# Nanobody mutations against a CBM6 domain-containing protein

The target is a CBM6 domain-containing protein from Streptosporangiales, and the sequence may represent just one of its domains. The site lies mostly on β-strands, with neighboring loops and the N-terminus at its margins.

Target sequence: MGAVPVVGEATAAPEGYVFAYQGSPTWVLVTMTAARRPDAYEVDLTTRDGRKVKLGNMTVQDGRGTWGATIPVAVHDILVLRFHTPGRDLLARFS

Starting nanobody (VHH): QVQLVESGGGLVQAGGSLRLSCAASGFTSSNYVAAWYRQAPGKEREWVAAIFSGGGEPRYADSVKGRFTISRDNAKNTVYLQMNSLKPEDTAVYYCNVLVPNADYFIDPYWGQGTQVTVSA

Computed backbone of the complex, before any changes:
Amino acid sequence: MGAVPVVGEATAAPEGYVFAYQGSPTWVLVTMTAARRPDAYEVDLTTRDGRKVKLGNMTVQDGRGTWGATIPVAVHDILVLRFHTPGRDLLARFS
Amino acid sequence: QVQLVESGGGLVQAGGSLRLSCAASGFTSSNYVAAWYRQAPGKEREWVAAIFSGGGEPRYADSVKGRFTISRDNAKNTVYLQMNSLKPEDTAVYYCNVLVPNADYFIDPYWGQGTQVTVSA
């Protein structure tokens, strides 16, 4: 599976990518390349059956950063990762 | 070409400690996850611990939480597994694994050849 773009919910503007790897456990890696302020994000994942899983907190510096987490579901069960910030959210939708 | 070389295994008595190292060469990615897996004779390979190159908390299998610590030294391009309070059931070949995003936006997995850890009663 290729990378999934991270976009502003309101703007659809690309700000980074999510890479997922099906393994034991399943992994996600996030690369932010053009993030706008604020620099801090609470990250969660929504599964296709509607469960929400908190993945942790991500920070960036000067709009850039990398971050990762394990997830308790298979890659094909991921609906969306959401990155919460004050005033706006970012999202990465899995097809 | 990416190569991972594990070292630091050996024979140790129960309650003892070992530190494993995984030295990486041939890759320059700043975004990866490094992990340790282990495989005991006749058993399936199991995950032990993981650390991310950027943000994200290190993660551990329940069986090793509180006893093992994963860490990294970016200057040496090396990942470590500190194993304390070792038990005979920790006996296994320990493998280093690195997952690296590539230019085609997929992840490439890399594995080392393993290092033997034997914990005697």
């Amino acid at each position: 599976m290729g990378a999934v773009p991270v976009v502003g919910e309101a703007t659809a503007a690309p700000e980074g990518y999510v890479f997922a790897y099906q393994g034991s456990p399943t992994w996600v890696l996030v690369t932010m390349t053009a993030a706008r302020r604020p620099d801090a994000y609470e990250v969660d994942l929504t599964t296709r059956d509607g469960r929400k899983v908190k993945l942790g907190n991500m920070t960036v510096q000067d709009g850039r950063g990398t971050w990762g987490a394990t997830i308790p579901v298979a890659v094909h069960d991921i609906l969306v990762l959401r990155f919460h910030t004050p005033g706006r959210d970012l999202l990465a939708r899995f097809s | 070409q990416v190569q991972l070389v594990e070292s630091g295994g050996g024979l140790v008595q129960a309650g003892g400690s070992l530190r494993l190292s995984c030295a990486a060469s041939g890759f320059t990615s700043s975004n990866y996850v490094a992990a340790w897996y282990r495989q005991a004779p006749g058993k399936e390979r199991e995950w032990v611990a993981a650390i991310f190159s950027g943000g994200g908390e290190p993660r551990y299998a329940d069986s090793v939480k509180g006893r093992f610590t994963i860490s990294r030294d970016n200057a040496k391009n090396t990942v470590y597994l500190q194993m304390n309070s070792l038990k005979p059931e920790d006996t296994a070949v320990y493998y280093c694994n690195v997952l690296v995003p590539n230019a085609d936006y997929f992840i490439d997995p890399y594995w080392g050849q393993g290092t033997q850890v034997t914990v005697s009663a």

All structures and binding effects here were computed, not measured. Numbering runs sequentially along each chain and follows no antibody scheme. Mutations are always in the nanobody, and each variant was compared with the parent, the best design at that point.

## Y105Q + I107K

In CDR3, Y105 lay against target A3, Y17 and F19 and made a backbone hydrogen bond with A3, while I107 rested on target F19 and Y21. Predicted binding was greatly reduced, and no reliable pose emerged. Polar replacements probably suited this aromatic patch poorly, though their effects could not be separated.

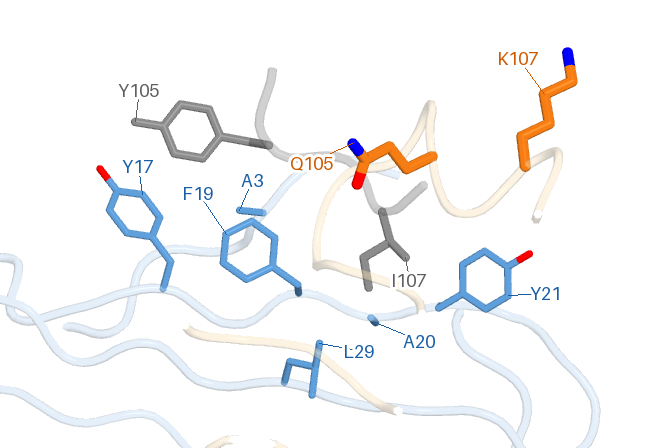
Y105Q + I107K overlaid on the parent's pose near target Y17, F19 and Y21, with old side chains gray, new ones orange and target residues blue. Dashes in these pictures mark polar contacts in a single prediction; the text follows the consensus of the predictions, so the two can differ.

## V33P + G55F

V33 in CDR1 touched target W27 and L29, and G55 in CDR2 hydrogen-bonded backbone to backbone with target T66 and G68. The variant was far inferior by the score and could not be placed with confidence. Proline may have distorted CDR1, or phenylalanine may have crowded the backbone pairing.

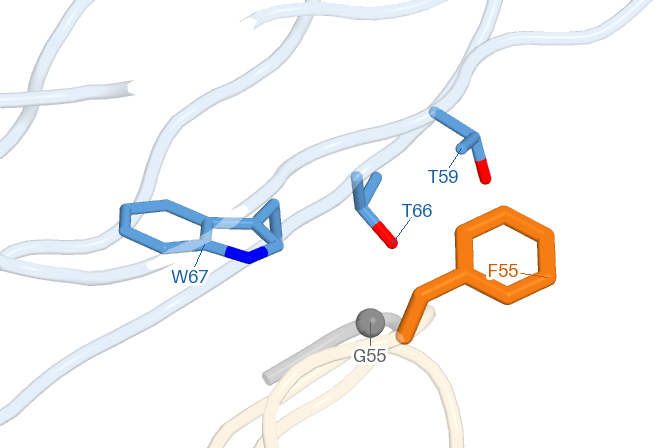
G55F overlaid on the parent's pose beside target T59, T66 and W67.

## F52E + I107V

F52 in CDR2 covered target W27, L29, G68 and A69, and I107 contacted target F19 and Y21. Predicted affinity fell steeply, leaving the pose uncertain. A carboxylate on such a nonpolar surface seems the likelier cause, although shortening I107 may also have cost packing.

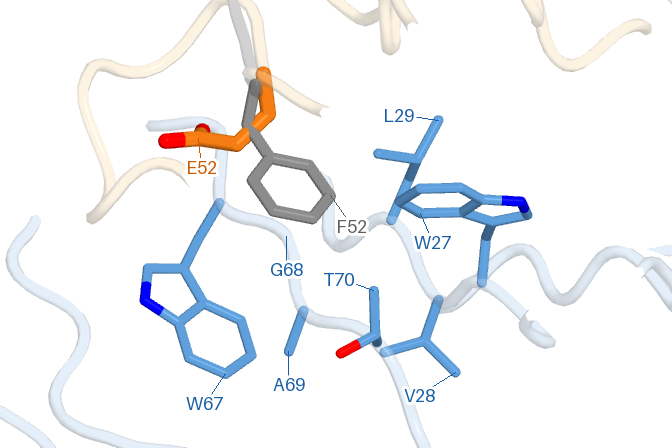
F52E overlaid on the parent's pose near target W27, L29, G68 and A69.

## N31G + F52M

N31 in CDR1 hydrogen-bonded to target T31 and leaned on T66, while F52 sat on the patch around target W27. The pair was predicted to weaken binding severely, and the model found no dependable pose. Glycine removed a polar side chain, and flexible methionine may have been a poor substitute for a flat ring.

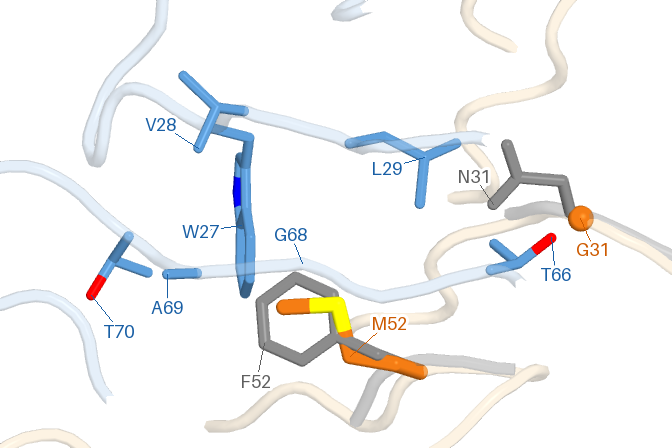
N31G + F52M with target W27, L29, T66 and G68.

## F52I + G54Q

These CDR2 mutations replaced the ring over target W27 and L29 and a glycine that only grazed target T66. Predicted binding dropped sharply, with no trustworthy pose. Branched isoleucine may not have matched the surface, or the loop may have needed glycine at 54.

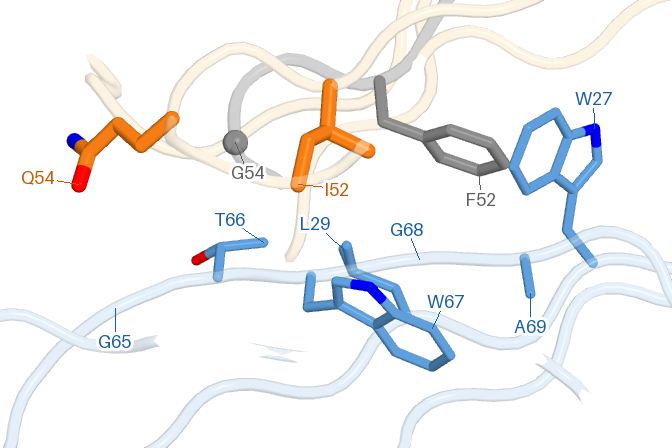
F52I + G54Q with target W27, L29, T66 and G68.

## G55N + L99I

G55 paired with the backbone of target T66 and G68, and L99 in CDR3 lay on target Y21 and W27. Predicted binding was essentially unchanged, so the parent was retained.

N55 kept the T66 bond, lost the one to G68, and hydrogen-bonded to the side chain and backbone of target T59. I99 touched the same rings as leucine. Both positions apparently accepted these replacements, perhaps with gains and losses canceling.

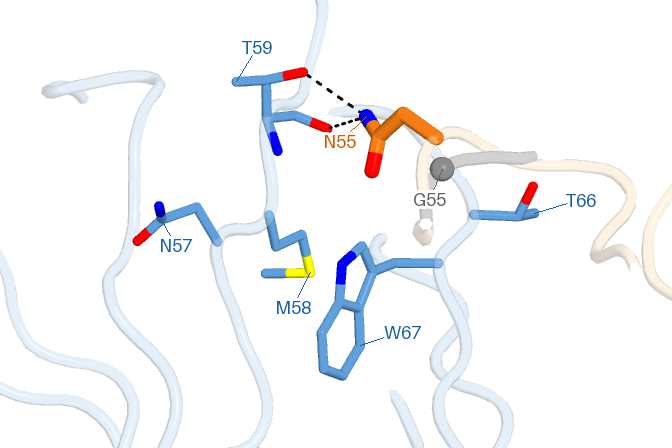
G55N with target T59, T66 and W67.

## G54L

G54 made only glancing contact with target T66. On its own, this mutation made predicted affinity fall drastically, and no convincing pose remained. So slight a contact does not explain the loss. Glycine can adopt backbone angles that other residues disfavor, and the CDR2 turn may have depended on that.

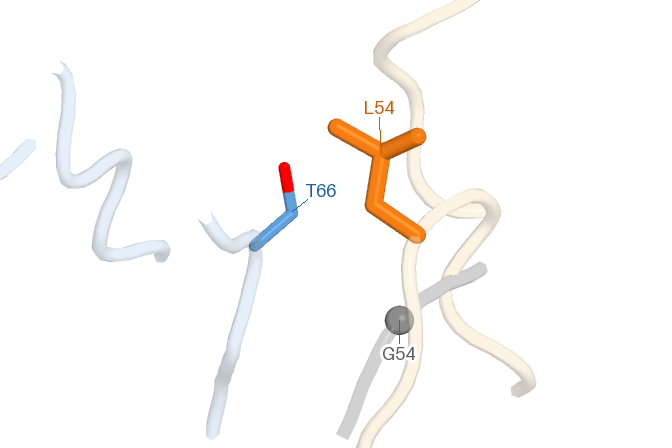
G54L beside target T66.

## G55S + Y105F

G55 bonded to the backbone of target T66 and G68, and Y105 rested on target A3, Y17 and F19. The variant was superior by the score and became the parent.

S55 lost the G68 bond but kept the backbone pairing with T66, and its hydroxyl reached the backbone of target T59 and T66. Nanobody S53 and the G54 backbone also gained hydrogen bonds to T66, and framework W47 met target T70. F105 preserved tyrosine's contacts, suggesting that the phenolic hydroxyl was dispensable. Better anchoring of CDR2 is a plausible explanation, but neither mutation was tested alone.

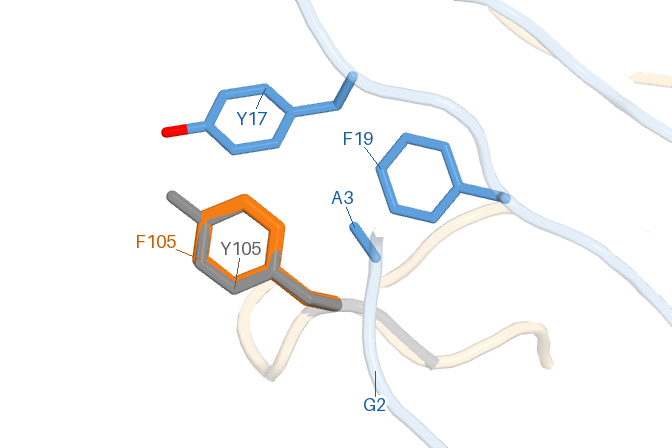
Y105F with target A3, Y17 and F19.

## N31K + F52L

N31 contacted target T31 and T66, and F52 spanned target W27, L29, G68 and A69. Predicted binding was much reduced, and the placement became unreliable. Lysine may have been too long to reproduce the T31 hydrogen bond, and leucine may have covered less than the ring had.

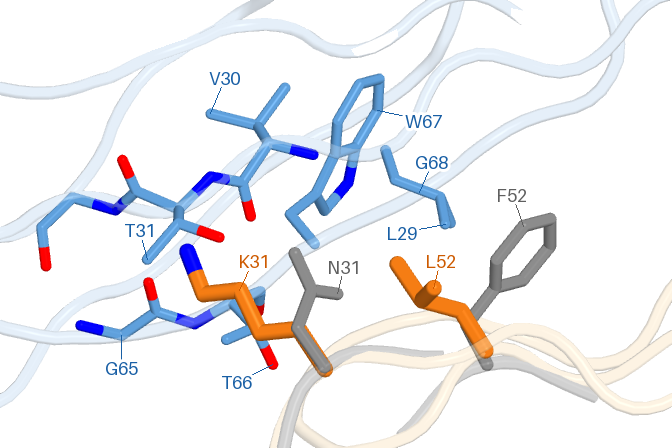
N31K + F52L overlaid on the parent's pose near target L29, T31, T66 and G68.

## F52Y + G54K

F52 occupied the patch around target L29, and the G54 backbone now hydrogen-bonded to target T66. This variant proved far inferior by the score, without a credible pose. Given the G54L result, losing glycine could have been enough, so tyrosine at 52 remained an open question.

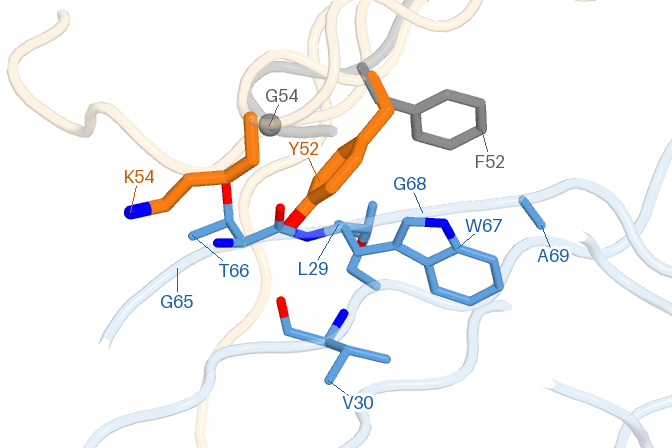
F52Y + G54K overlaid on the parent's pose near target L29, T66 and G68.

## S55G + G56M

S55 hydrogen-bonded to target T59 and T66, while its neighbor G56 just brushed target W67 and G68. Predicted affinity fell a long way, and no pose was well supported. Glycine at 55 had been compatible with the starting pose, which casts more suspicion on methionine crowding or reshaping the loop.

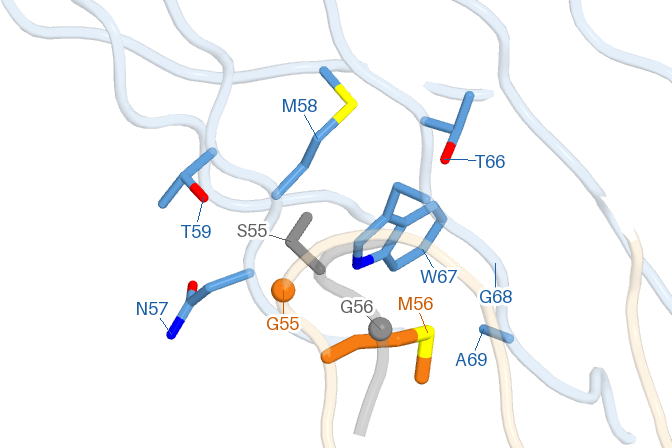
S55G + G56M overlaid on the parent's pose near target T59, T66, W67 and G68.

## G56P + P101K

G56 lay at the fringe of target W67 and G68, and P101 in CDR3 sat on target F19 and L29. Together the mutations were predicted to weaken binding greatly, and the pose was left unresolved. Proline could have strained CDR2, while lysine brought a charge to a hydrophobic spot.

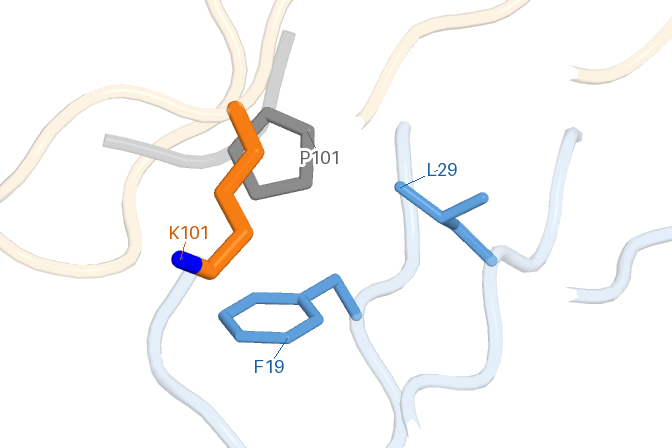
P101K with target F19 and L29.

## I107Y

I107 nestled against target F19 and Y21. Predicted binding was drastically reduced by this single change, with no secure pose. Tyrosine's ring was probably too large or the wrong shape for the space, despite the aromatic surroundings.

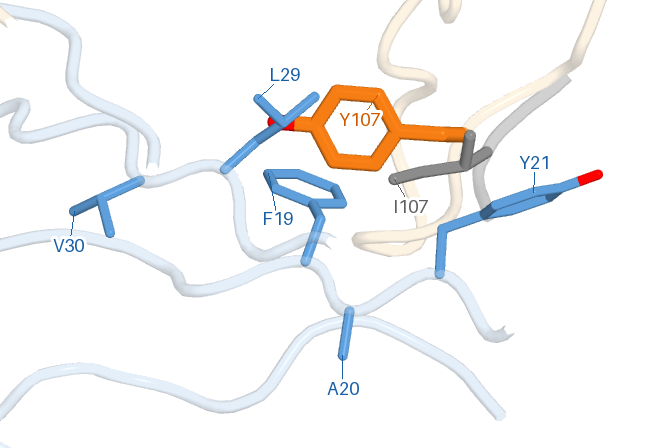
I107Y overlaid on the parent's pose near target F19, Y21 and L29.

## R59E + F106L

In this parent, R59 of CDR2 leaned on target T70 and hydrogen-bonded to the backbone of target L55. F106 in CDR3 touched target M1 and G2. Predicted affinity rose, and both mutations were carried forward.

E59 gave up the L55 bond, stayed against T70, and hydrogen-bonded to that residue's side chain and backbone. L106 touched only M1. A carboxylate can accept bonds from both a hydroxyl and a backbone amide, which may explain the gain, although F106L could have contributed.

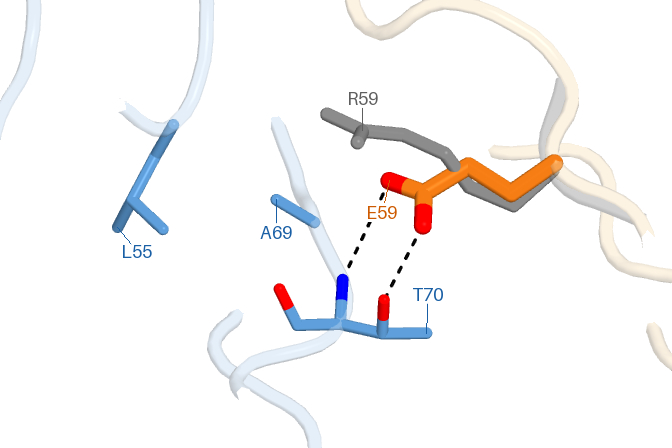
R59E with target L55, A69 and T70.

## S55I + F105G

S55 supplied hydrogen bonds to target T59 and T66, and the F105 ring covered target A3, Y17 and F19. The result was far inferior by the score.

I55 lay against target T59 and W67 and paired with the backbone of T66 and G68, but the hydroxyl's bonds were gone. G105 kept only the backbone bond to A3. Nanobody I107 picked up target A20, while L106 left M1. The backbone bonds apparently could not make up for losing the ring and the hydroxyl together.

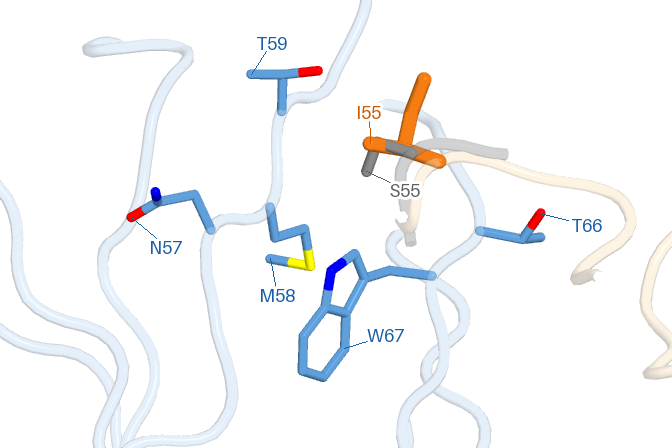
S55I with target T59, T66 and W67.

## P101A

P101 contacted target F19 and L29. Predicted binding improved, and this variant took over as the parent.

A101 touched only F19, but nanobody I107 now reached L29. Nanobody N31 gained a hydrogen bond to the backbone of target V30, S55 settled against target T59, and L106 lost its packing on M1. The smaller, less constrained residue may have let CDR3 and its neighbors seat more closely.

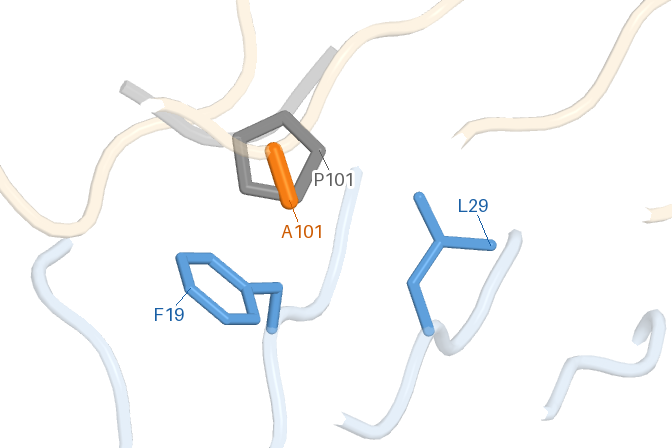
P101A with target F19 and L29.

## S55P + L106Q

S55 hydrogen-bonded to target T59 and T66, whereas L106 only skimmed target M1, G2 and F19. Predicted affinity fell, and the parent was kept.

P55 made no more than light contact with target T59, T66 and W67, and Q106 grazed F19. Nanobody E59 also lost its bond to the T70 backbone. Proline has neither a hydroxyl nor a backbone NH, so it was the likelier cause, though it was not tested separately.

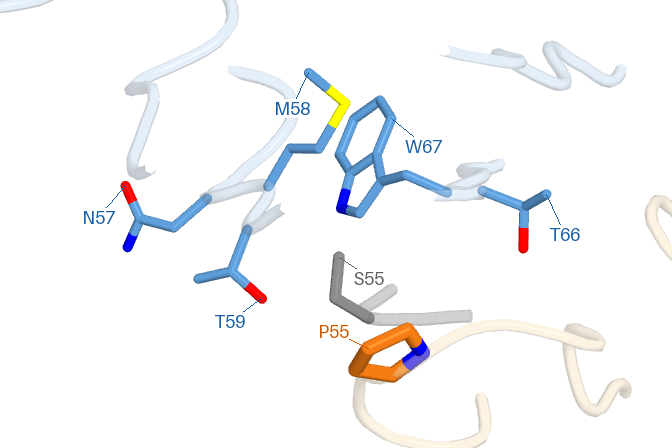
S55P with target T59, T66 and W67.

## The resulting design

The best design carried G55S + R59E + P101A + Y105F + F106L. It was far superior to the start by the score, and its interface was predicted with confidence.

Final sequence: QVQLVESGGGLVQAGGSLRLSCAASGFTSSNYVAAWYRQAPGKEREWVAAIFSGSGEPEYADSVKGRFTISRDNAKNTVYLQMNSLKPEDTAVYYCNVLVANADFLIDPYWGQGTQVTVSA

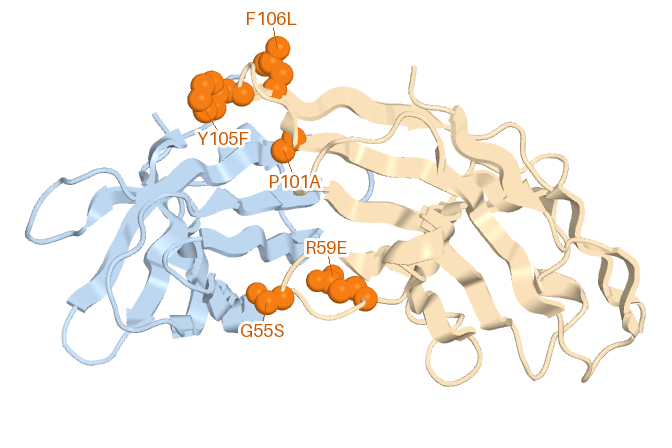
The final complex, with the target pale blue, the nanobody pale orange and side chains that differ from the start as orange spheres.

## What this target wants from a binder

The predictions favored hydrophobic cover over target F19, Y21, W27 and L29. Nanobody V33, A35, W47, A50, F52 and L99 surrounded W27, while A101, F105, I107 and P109 covered the F19 and Y21 side. They favored an aromatic ring at 105, alanine over proline at 101, and isoleucine over tyrosine at 107. Every variant lacking F52 fared badly, although each carried a second mutation.

Along the site's polar edge, the predictions favored hydrogen bonds: nanobody N31 to target V30 and T31, S53 and G54 to T66, S55 to T59 and T66, and E59 to T70. A small polar side chain suited position 55, while 106 appeared peripheral.

The clearest changes to avoid were leucine at 54 and tyrosine at 107, each sharply reducing predicted binding alone. Paired mutations also argued, less firmly, against other replacements of G54 or G56, proline or bulky hydrophobic residues at 55, and charges on the hydrophobic face.